The target was the acyl carrier protein of Vibrio, a small, acidic protein that carries growing fatty acid chains. The site lay on its C-terminal helical region and neighbouring loops, with a contribution from near the N-terminus.

Target sequence: MNDSQVFQLIKDAMVELFELDPNDVVLDAHIVDDLELDSIDAVDLIVHLQRQTDIKIKPEEFKSVRRVEDIVAVVLSLVETAEA

Starting nanobody: QVQLVESGGGLVQAGGSLRLSCAASGRISSSYNMGWFRQAPGKEREIVGAISGLSGRTYYADSVRGRVTISRDYAQNTVYLQMNSLKPEDTAVYYCAAGNVPNIAFIEDEDAIQYWGQGTQVTVSS

Here is the predicted structure of the unmutated complex.
Amino acid sequence: MNDSQVFQLIKDAMVELFELDPNDVVLDAHIVDDLELDSIDAVDLIVHLQRQTDIKIKPEEFKSVRRVEDIVAVVLSLVETAEA
Amino acid sequence: QVQLVESGGGLVQAGGSLRLSCAASGRISSSYNMGWFRQAPGKEREIVGAISGLSGRTYYADSVRGRVTISRDYAQNTVYLQMNSLKPEDTAVYYCAAGNVPNIAFIEDEDAIQYWGQGTQVTVSS
Repeated sequence: MNDSQVFQLIKDAMVELFELDPNDVVLDAHIVDDLELDSIDAVDLIVHLQRQTDIKIKPEEFKSVRRVEDIVAVVLSLVETAEA
Repeated sequence: QVQLVESGGGLVQAGGSLRLSCAASGRISSSYNMGWFRQAPGKEREIVGAISGLSGRTYYADSVRGRVTISRDYAQNTVYLQMNSLKPEDTAVYYCAAGNVPNIAFIEDEDAIQYWGQGTQVTVSS
């Protein structure tokens, strides 16, 4: 998967799980400040993404996440490792 | 495999300018964060600045804010550091770095960084 495919996957998940406006889910959006999501929401997203990708995602991978682009980076790194 | 190759270092007088370049040899995704670190003699390596691969958001350390600019030529997969108003305290080896990690991890956790260049010497004489 490439970065555009991963971004779209994450965007679709966030819109579905959190009922976000798709226009608000942009790469530089701040998860807390702009999207008003919290640590419970992060767990829901992790569970959803693991189901869709069949890749194990540990909660500590999200420790440094602040913006949507950070989630994309985490998933891309895990996808690259799995496809290698 | 990826190699980062820095260029543009050298000797410059205080108040002068230099432009550093870092070219990735091999395939690095445009999604990687890239940036510059520096290490002065007898000191720990420190962040100078970074640019997000995905959003293009930039970060600059307080010690250099207002004097440096990071830009990226994504067709060439090259990152630049323009340094102006150079001071003797800017004397250091400057390292290019790249990593597929969140921005905060890139800035604060050097162990998260996947690729390092060999460094280029910048010397600012008074």

All structures and outcomes here were computational predictions, and none came from an assay. Residues are numbered sequentially along each chain, not by an antibody scheme. Each design was made from, and compared with, the best one so far, called the template. The starting nanobody could not be placed on the target with confidence.

## Design 1: position 52

The first substitution put lysine in place of the binder's Ser52, a CDR2 residue with no reliable contacts yet. It was predicted to impair binding. The pose stayed uncertain, so adding a positive charge against an acidic target was evidently not enough.

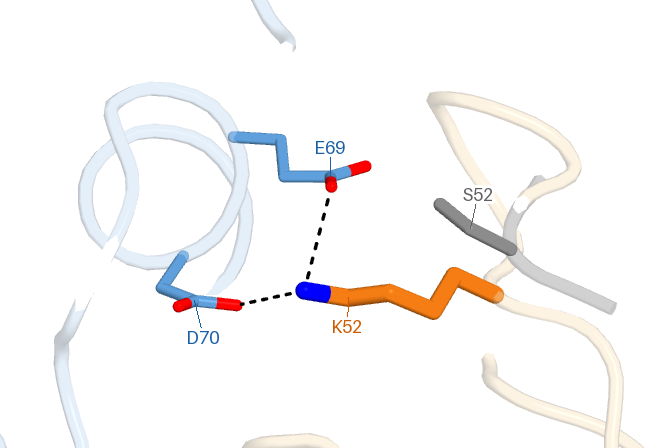
Lysine in place of Ser52 near target Glu69 and Asp70, with the old side chain gray, the new one orange and target residues blue. Dashes in these pictures mark polar contacts in a single prediction; the text counts only contacts that most of the models share.

## Design 2: positions 54 and 55

Histidine went in place of Leu54 and alanine in place of Ser55, both in CDR2 and without known partners. The nanobody ended up a weaker predicted binder. No dependable pose emerged to show which substitution mattered.

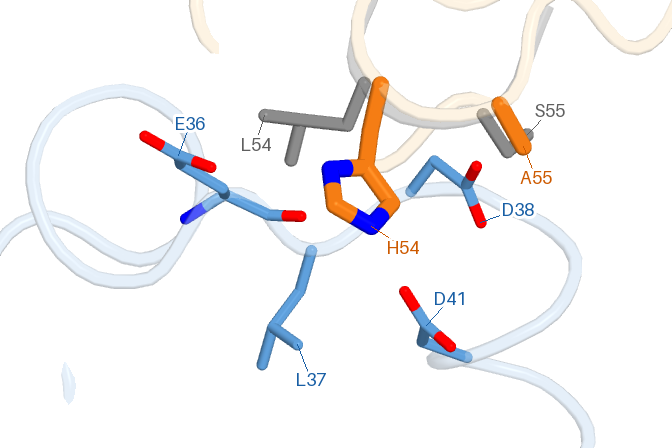
Histidine for Leu54 and alanine for Ser55, with the old binder laid onto the new pose near target Glu36, Leu37, Asp38 and Asp41.

## Design 3: position 52

Alanine in place of Ser52, whose partners were still unknown, seemed to hurt predicted binding. It removed only a hydroxyl, but the placement was too uncertain to reveal what that cost.

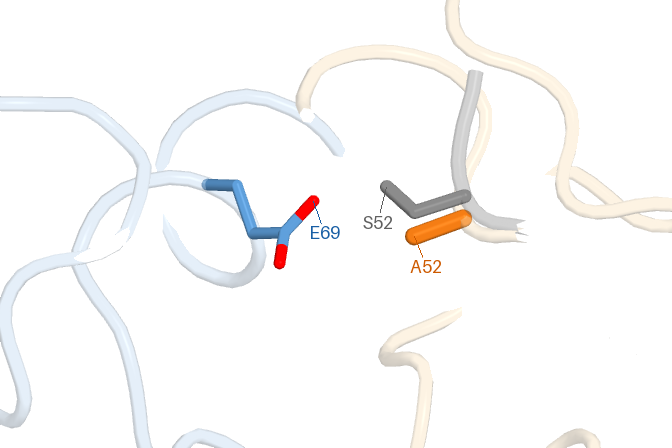
Alanine in place of Ser52, beside target Glu69.

## Design 4: position 55

Histidine in place of Ser55, likewise without established contacts, impaired modelled binding. There was again no trustworthy interface to explain why, and the starting nanobody remained the template.

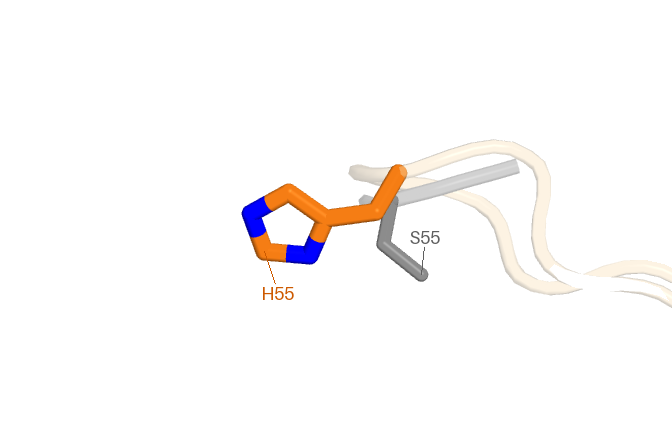
Histidine in place of Ser55, with the old binder laid onto the new pose and no target residue close enough to draw.

## Design 5: position 55

With only alanine in place of Ser55, the nanobody ended up a stronger predicted binder and became the template. A defined pose appeared, in which Ala55 lay against target Leu27 and Asp28 and hydrogen-bonded to Glu69 through its backbone. A compact side chain probably suited this close approach. In hindsight, histidine at 54 was the likely liability in design 2.

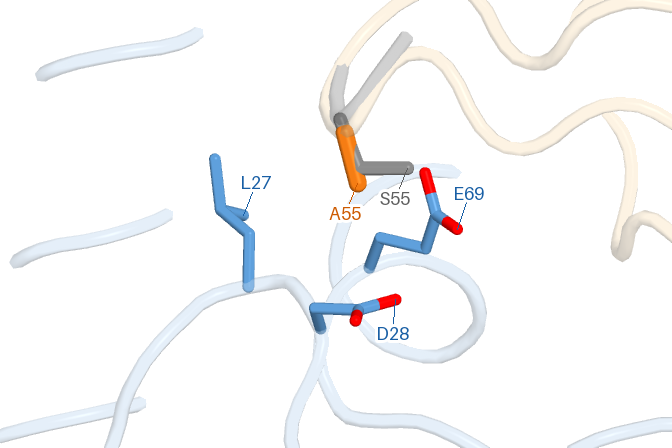
Alanine in place of Ser55, with target Leu27, Asp28 and Glu69.

## Design 6: position 52

Histidine went in place of Ser52, which in the new template hydrogen-bonded to target Glu69. This seemed to hurt predicted binding badly. The pose became unreliable, perhaps because the ring could not donate a hydrogen bond from where the short hydroxyl had.

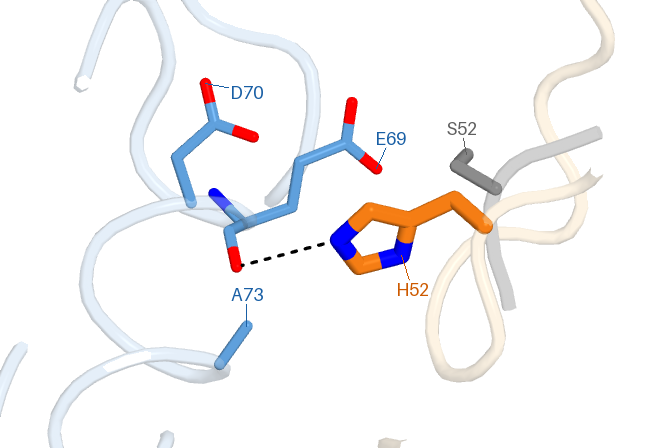
Histidine in place of Ser52, with target Glu69, Asp70 and Ala73.

## Design 7: position 57

Proline went in place of CDR2's Arg57, which formed a salt bridge with target Asp28 and rested against Arg67 despite their like charges. The substitution severely impaired predicted binding and left the placement in doubt. Proline could not supply the salt bridge and may also have strained the backbone.

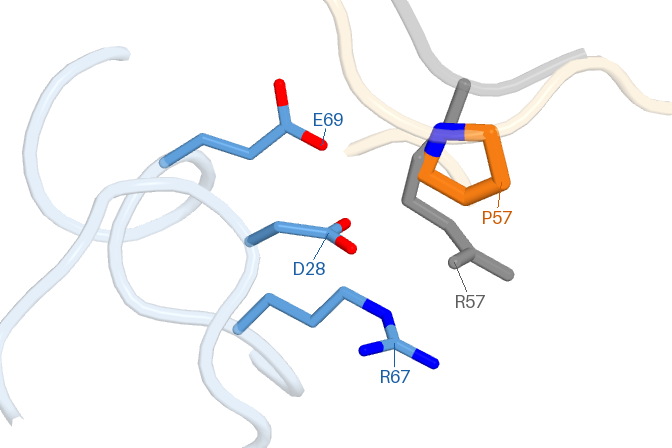
Proline in place of Arg57, laid onto the earlier pose with target Asp28, Arg67 and Glu69.

## Design 8: positions 52 and 57

Leucine went in place of Ser52 and isoleucine in place of Arg57, the partners of target Glu69 and Asp28 respectively. The result was a much weaker predicted binder with no settled pose. Neither hydrocarbon side chain could satisfy a carboxylate, so either or both may have been responsible.

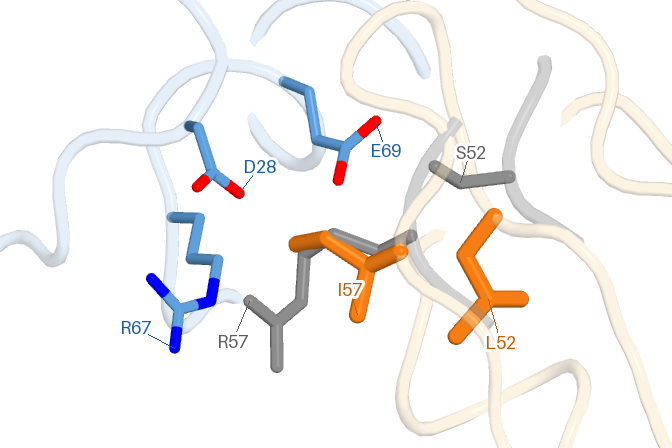
Leucine for Ser52 and isoleucine for Arg57, laid onto the earlier pose with target Asp28, Arg67 and Glu69.

## Design 9: position 102

Isoleucine went in place of CDR3's Pro102, which nestled against target Ser64, Asp70 and Val74. This seemed very harmful to modelled binding, and the interface was no longer well defined. Proline's compact ring and backbone restraint probably mattered more than hydrophobicity alone.

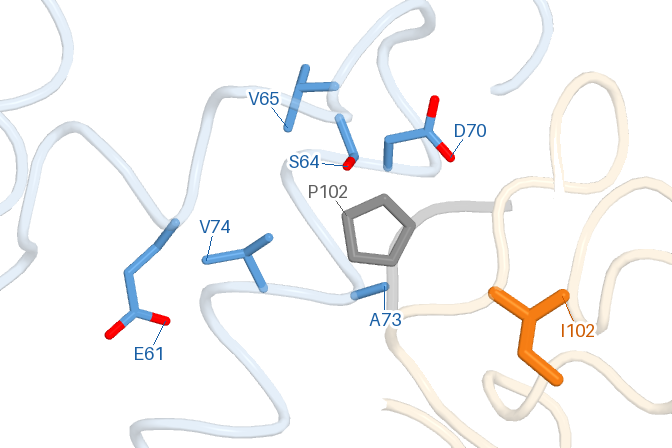
Isoleucine in place of Pro102, laid onto the earlier pose with target residues including Ser64, Asp70 and Val74.

## Design 10: positions 100 and 110

In CDR3, leucine went in place of Asn100, which only grazed target Ala73, Leu76, Ser77 and Glu80, and glutamine in place of Glu110, which had no lasting contact. The pair greatly improved predicted binding and gave the new template.

Leu100 packed against Ala73, Leu76 and Ser77, while the binder's Ser31 went from touching target Asp3 to hydrogen-bonding with it. Leucine plausibly covered this largely nonpolar helix face better. Gln110 stayed off the interface but may have eased repulsion from the acidic target, and neither substitution was tested alone.

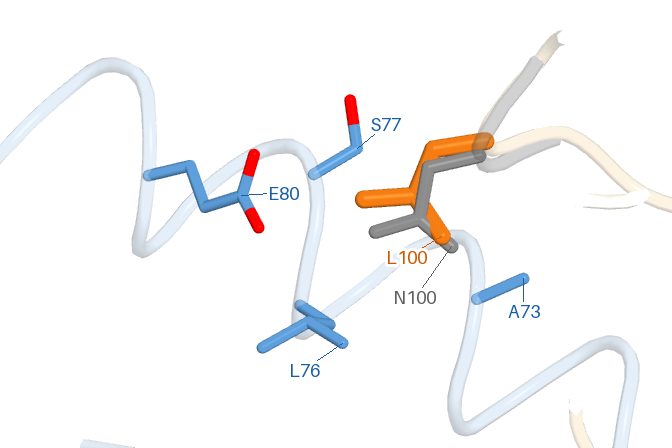
Leucine in place of Asn100, with target Ala73, Leu76, Ser77 and Glu80.

## Design 11: position 54

Tyrosine went in place of Leu54, which sat among target Asp3, Leu27, Glu69 and Val72. The nanobody ended up a weaker predicted binder. Tyr54 kept only Asp3 and Leu27, and Ala55 lost its packing against Glu69, although the binder's Ser29 gained a hydrogen bond to Asp3. The ring apparently fitted this patch less well than leucine's branched chain.

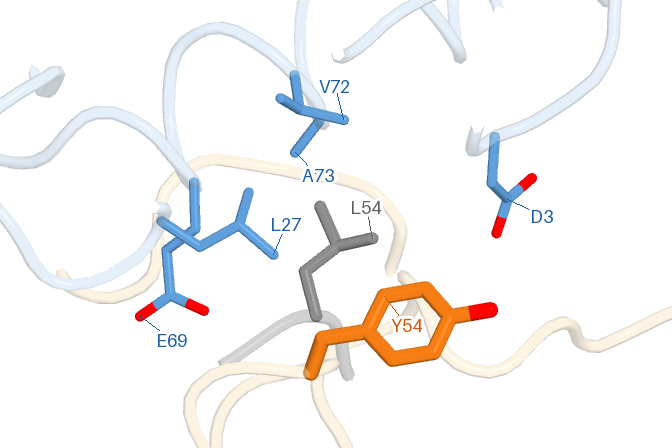
Tyrosine in place of Leu54, with target Asp3, Leu27, Glu69, Val72 and Ala73.

## Design 12: position 52

Aspartate in place of Ser52, the hydrogen-bond partner of target Glu69, seemed to hurt predicted binding sharply. No convincing pose remained. A hydrogen-bond donor had given way to a carboxylate, which would probably repel the glutamate.

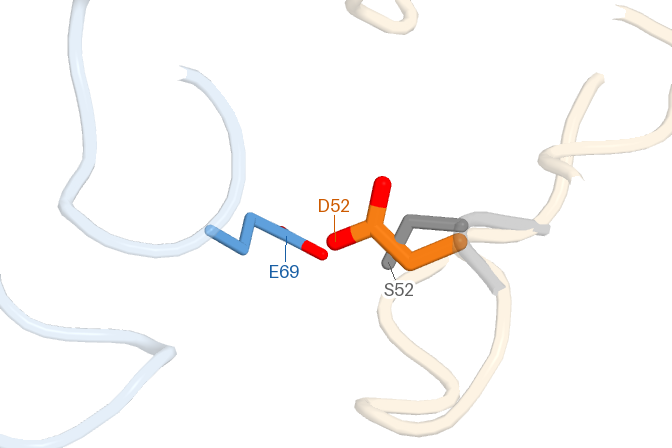
Aspartate in place of Ser52, laid onto the earlier pose with target Glu69.

## Design 13: positions 100 and 105

Phenylalanine went in place of Leu100, which covered target Ala73, Leu76 and Ser77, and tyrosine in place of CDR3's Ala105, which brushed Ser64. Together they greatly impaired modelled binding and unsettled the pose. Either ring could have crowded the interface.

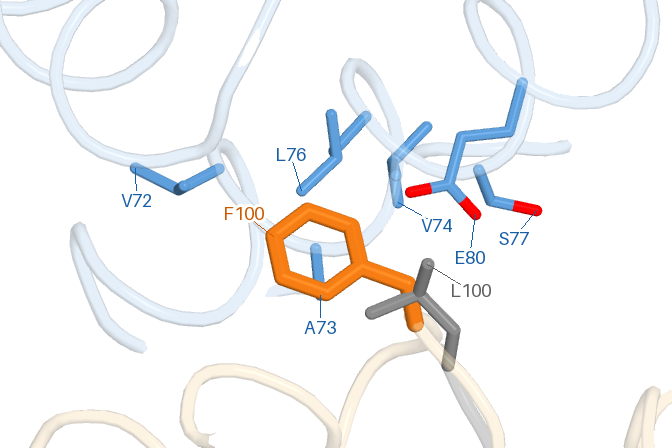
Phenylalanine in place of Leu100, with target residues including Ala73, Leu76 and Ser77.

## Design 14: positions 55 and 104

Serine went in place of Ala55, which touched target Glu69 and bonded to it through the backbone, and leucine in place of CDR3's Ile104, which leaned on Arg66. This gave a stronger predicted binder, which became the template.

Ser55 kept the backbone bond and added a side-chain hydrogen bond to Glu69. Leu104 still lay against Arg66, and Leu54 now also reached Ala73. Since alanine had beaten serine in design 5, the hydroxyl may have helped only once the rest of the interface was established, or the gain may have come from Leu104.

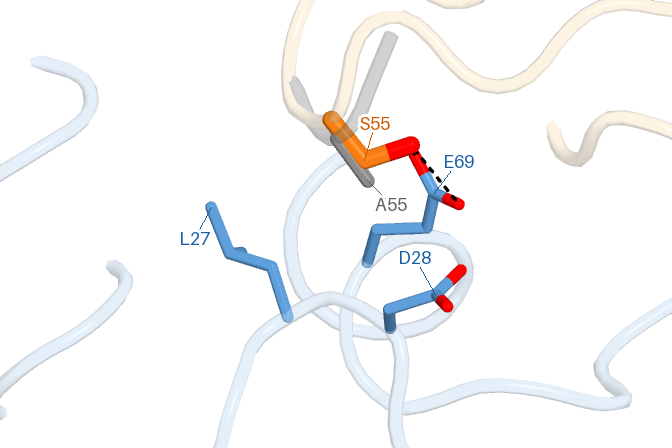
Serine in place of Ala55, with target Leu27, Asp28 and Glu69.

## Design 15: positions 102 and 105

Tyrosine went in place of Pro102, seated on target Ser64, Asp70 and Val74, and histidine in place of Ala105, in light contact with Ser64. The pair seemed to hurt predicted binding severely, leaving the pose unresolved. Losing the proline was a likely cause given design 9, though histidine may have contributed.

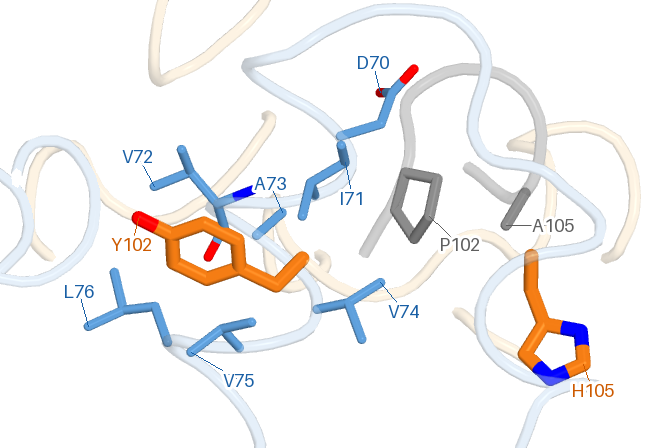
Tyrosine for Pro102 and histidine for Ala105, laid onto the earlier pose with target residues Asp70 through Leu76.

## Design 16: positions 52 and 55

Histidine went in place of Ser52 and arginine in place of Ser55, both serines being hydrogen-bonded to target Glu69. Predicted binding was greatly impaired, and the nanobody could not be placed reliably. Histidine at 52 had already done similar damage alone, so arginine's share was unclear.

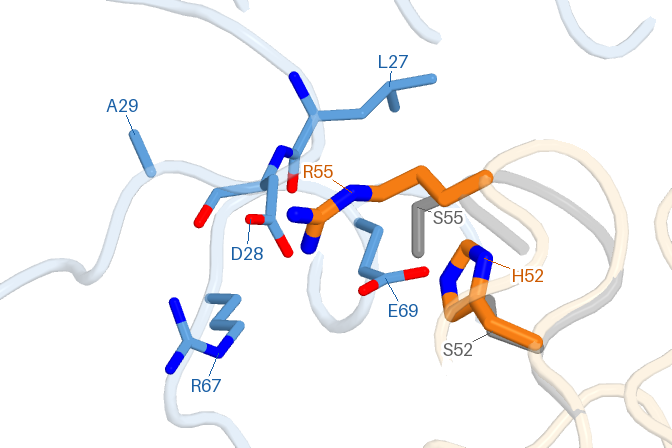
Histidine for Ser52 and arginine for Ser55, laid onto the earlier pose with target residues including Leu27, Asp28 and Glu69.

## Design 17: positions 54 and 100

Histidine went in place of Leu54, which touched target Asp3, Leu27, Glu69, Val72 and Ala73, and phenylalanine in place of Leu100, on Ala73, Leu76 and Ser77. The nanobody ended up a far weaker predicted binder with an uncertain pose. Rings probably matched these surfaces poorly, although the two effects could not be separated.

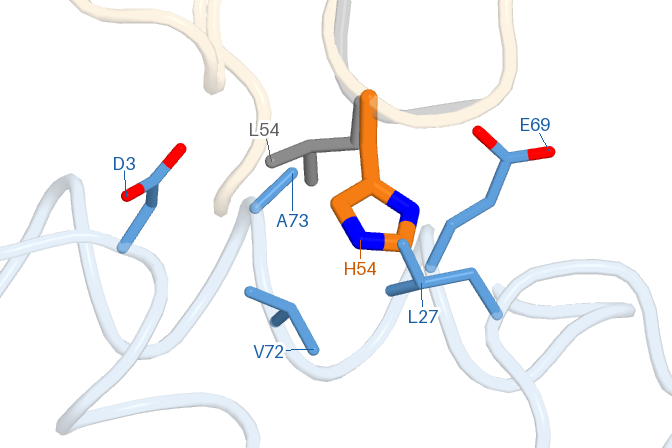
Histidine in place of Leu54, laid onto the earlier pose with target Asp3, Leu27, Glu69, Val72 and Ala73.

## What the target favored

Design 14 was the best overall, with a confidently modelled interface and far better predicted binding than the start. It carried leucine at 100 and 104 and glutamine at 110, with position 55 back to serine.

Final sequence: QVQLVESGGGLVQAGGSLRLSCAASGRISSSYNMGWFRQAPGKEREIVGAISGLSGRTYYADSVRGRVTISRDYAQNTVYLQMNSLKPEDTAVYYCAAGLVPNLAFIEDQDAIQYWGQGTQVTVSS

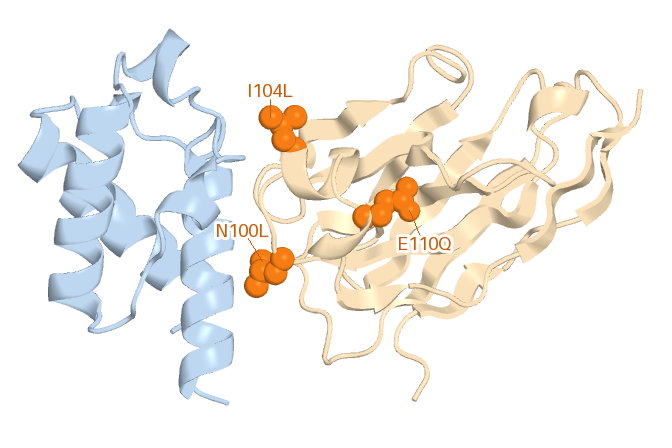
The final complex, with the target pale blue, the binder pale orange and side chains that differ from the start as orange spheres.

The predictions favored short hydrogen-bond donors around target Glu69, which engaged the binder's Ser52, Ser55 and Asn103. Every replacement of Ser52 fared worse, while position 55 accepted serine or alanine. Asn103 also made a backbone hydrogen bond with target Asp70. Other target acids were met by Arg57 at Asp28, Ser31 at Asp3 and Tyr32 at Glu80, although of these binder residues only Arg57 was varied.

For packing, the predictions favored Leu54 against target Leu27, Val72 and Ala73, Leu100 against Ala73, Leu76 and Ser77, and Pro102 against Ser64, Asp70 and Val74, with an aliphatic side chain at 104 on Arg66. They argued against a negative charge at 52, bulk at 52 or 55, and giving up Arg57 or Pro102. Every design that put an aromatic ring at 54, 100 or 105 was also predicted to bind worse, though most of those carried a second substitution.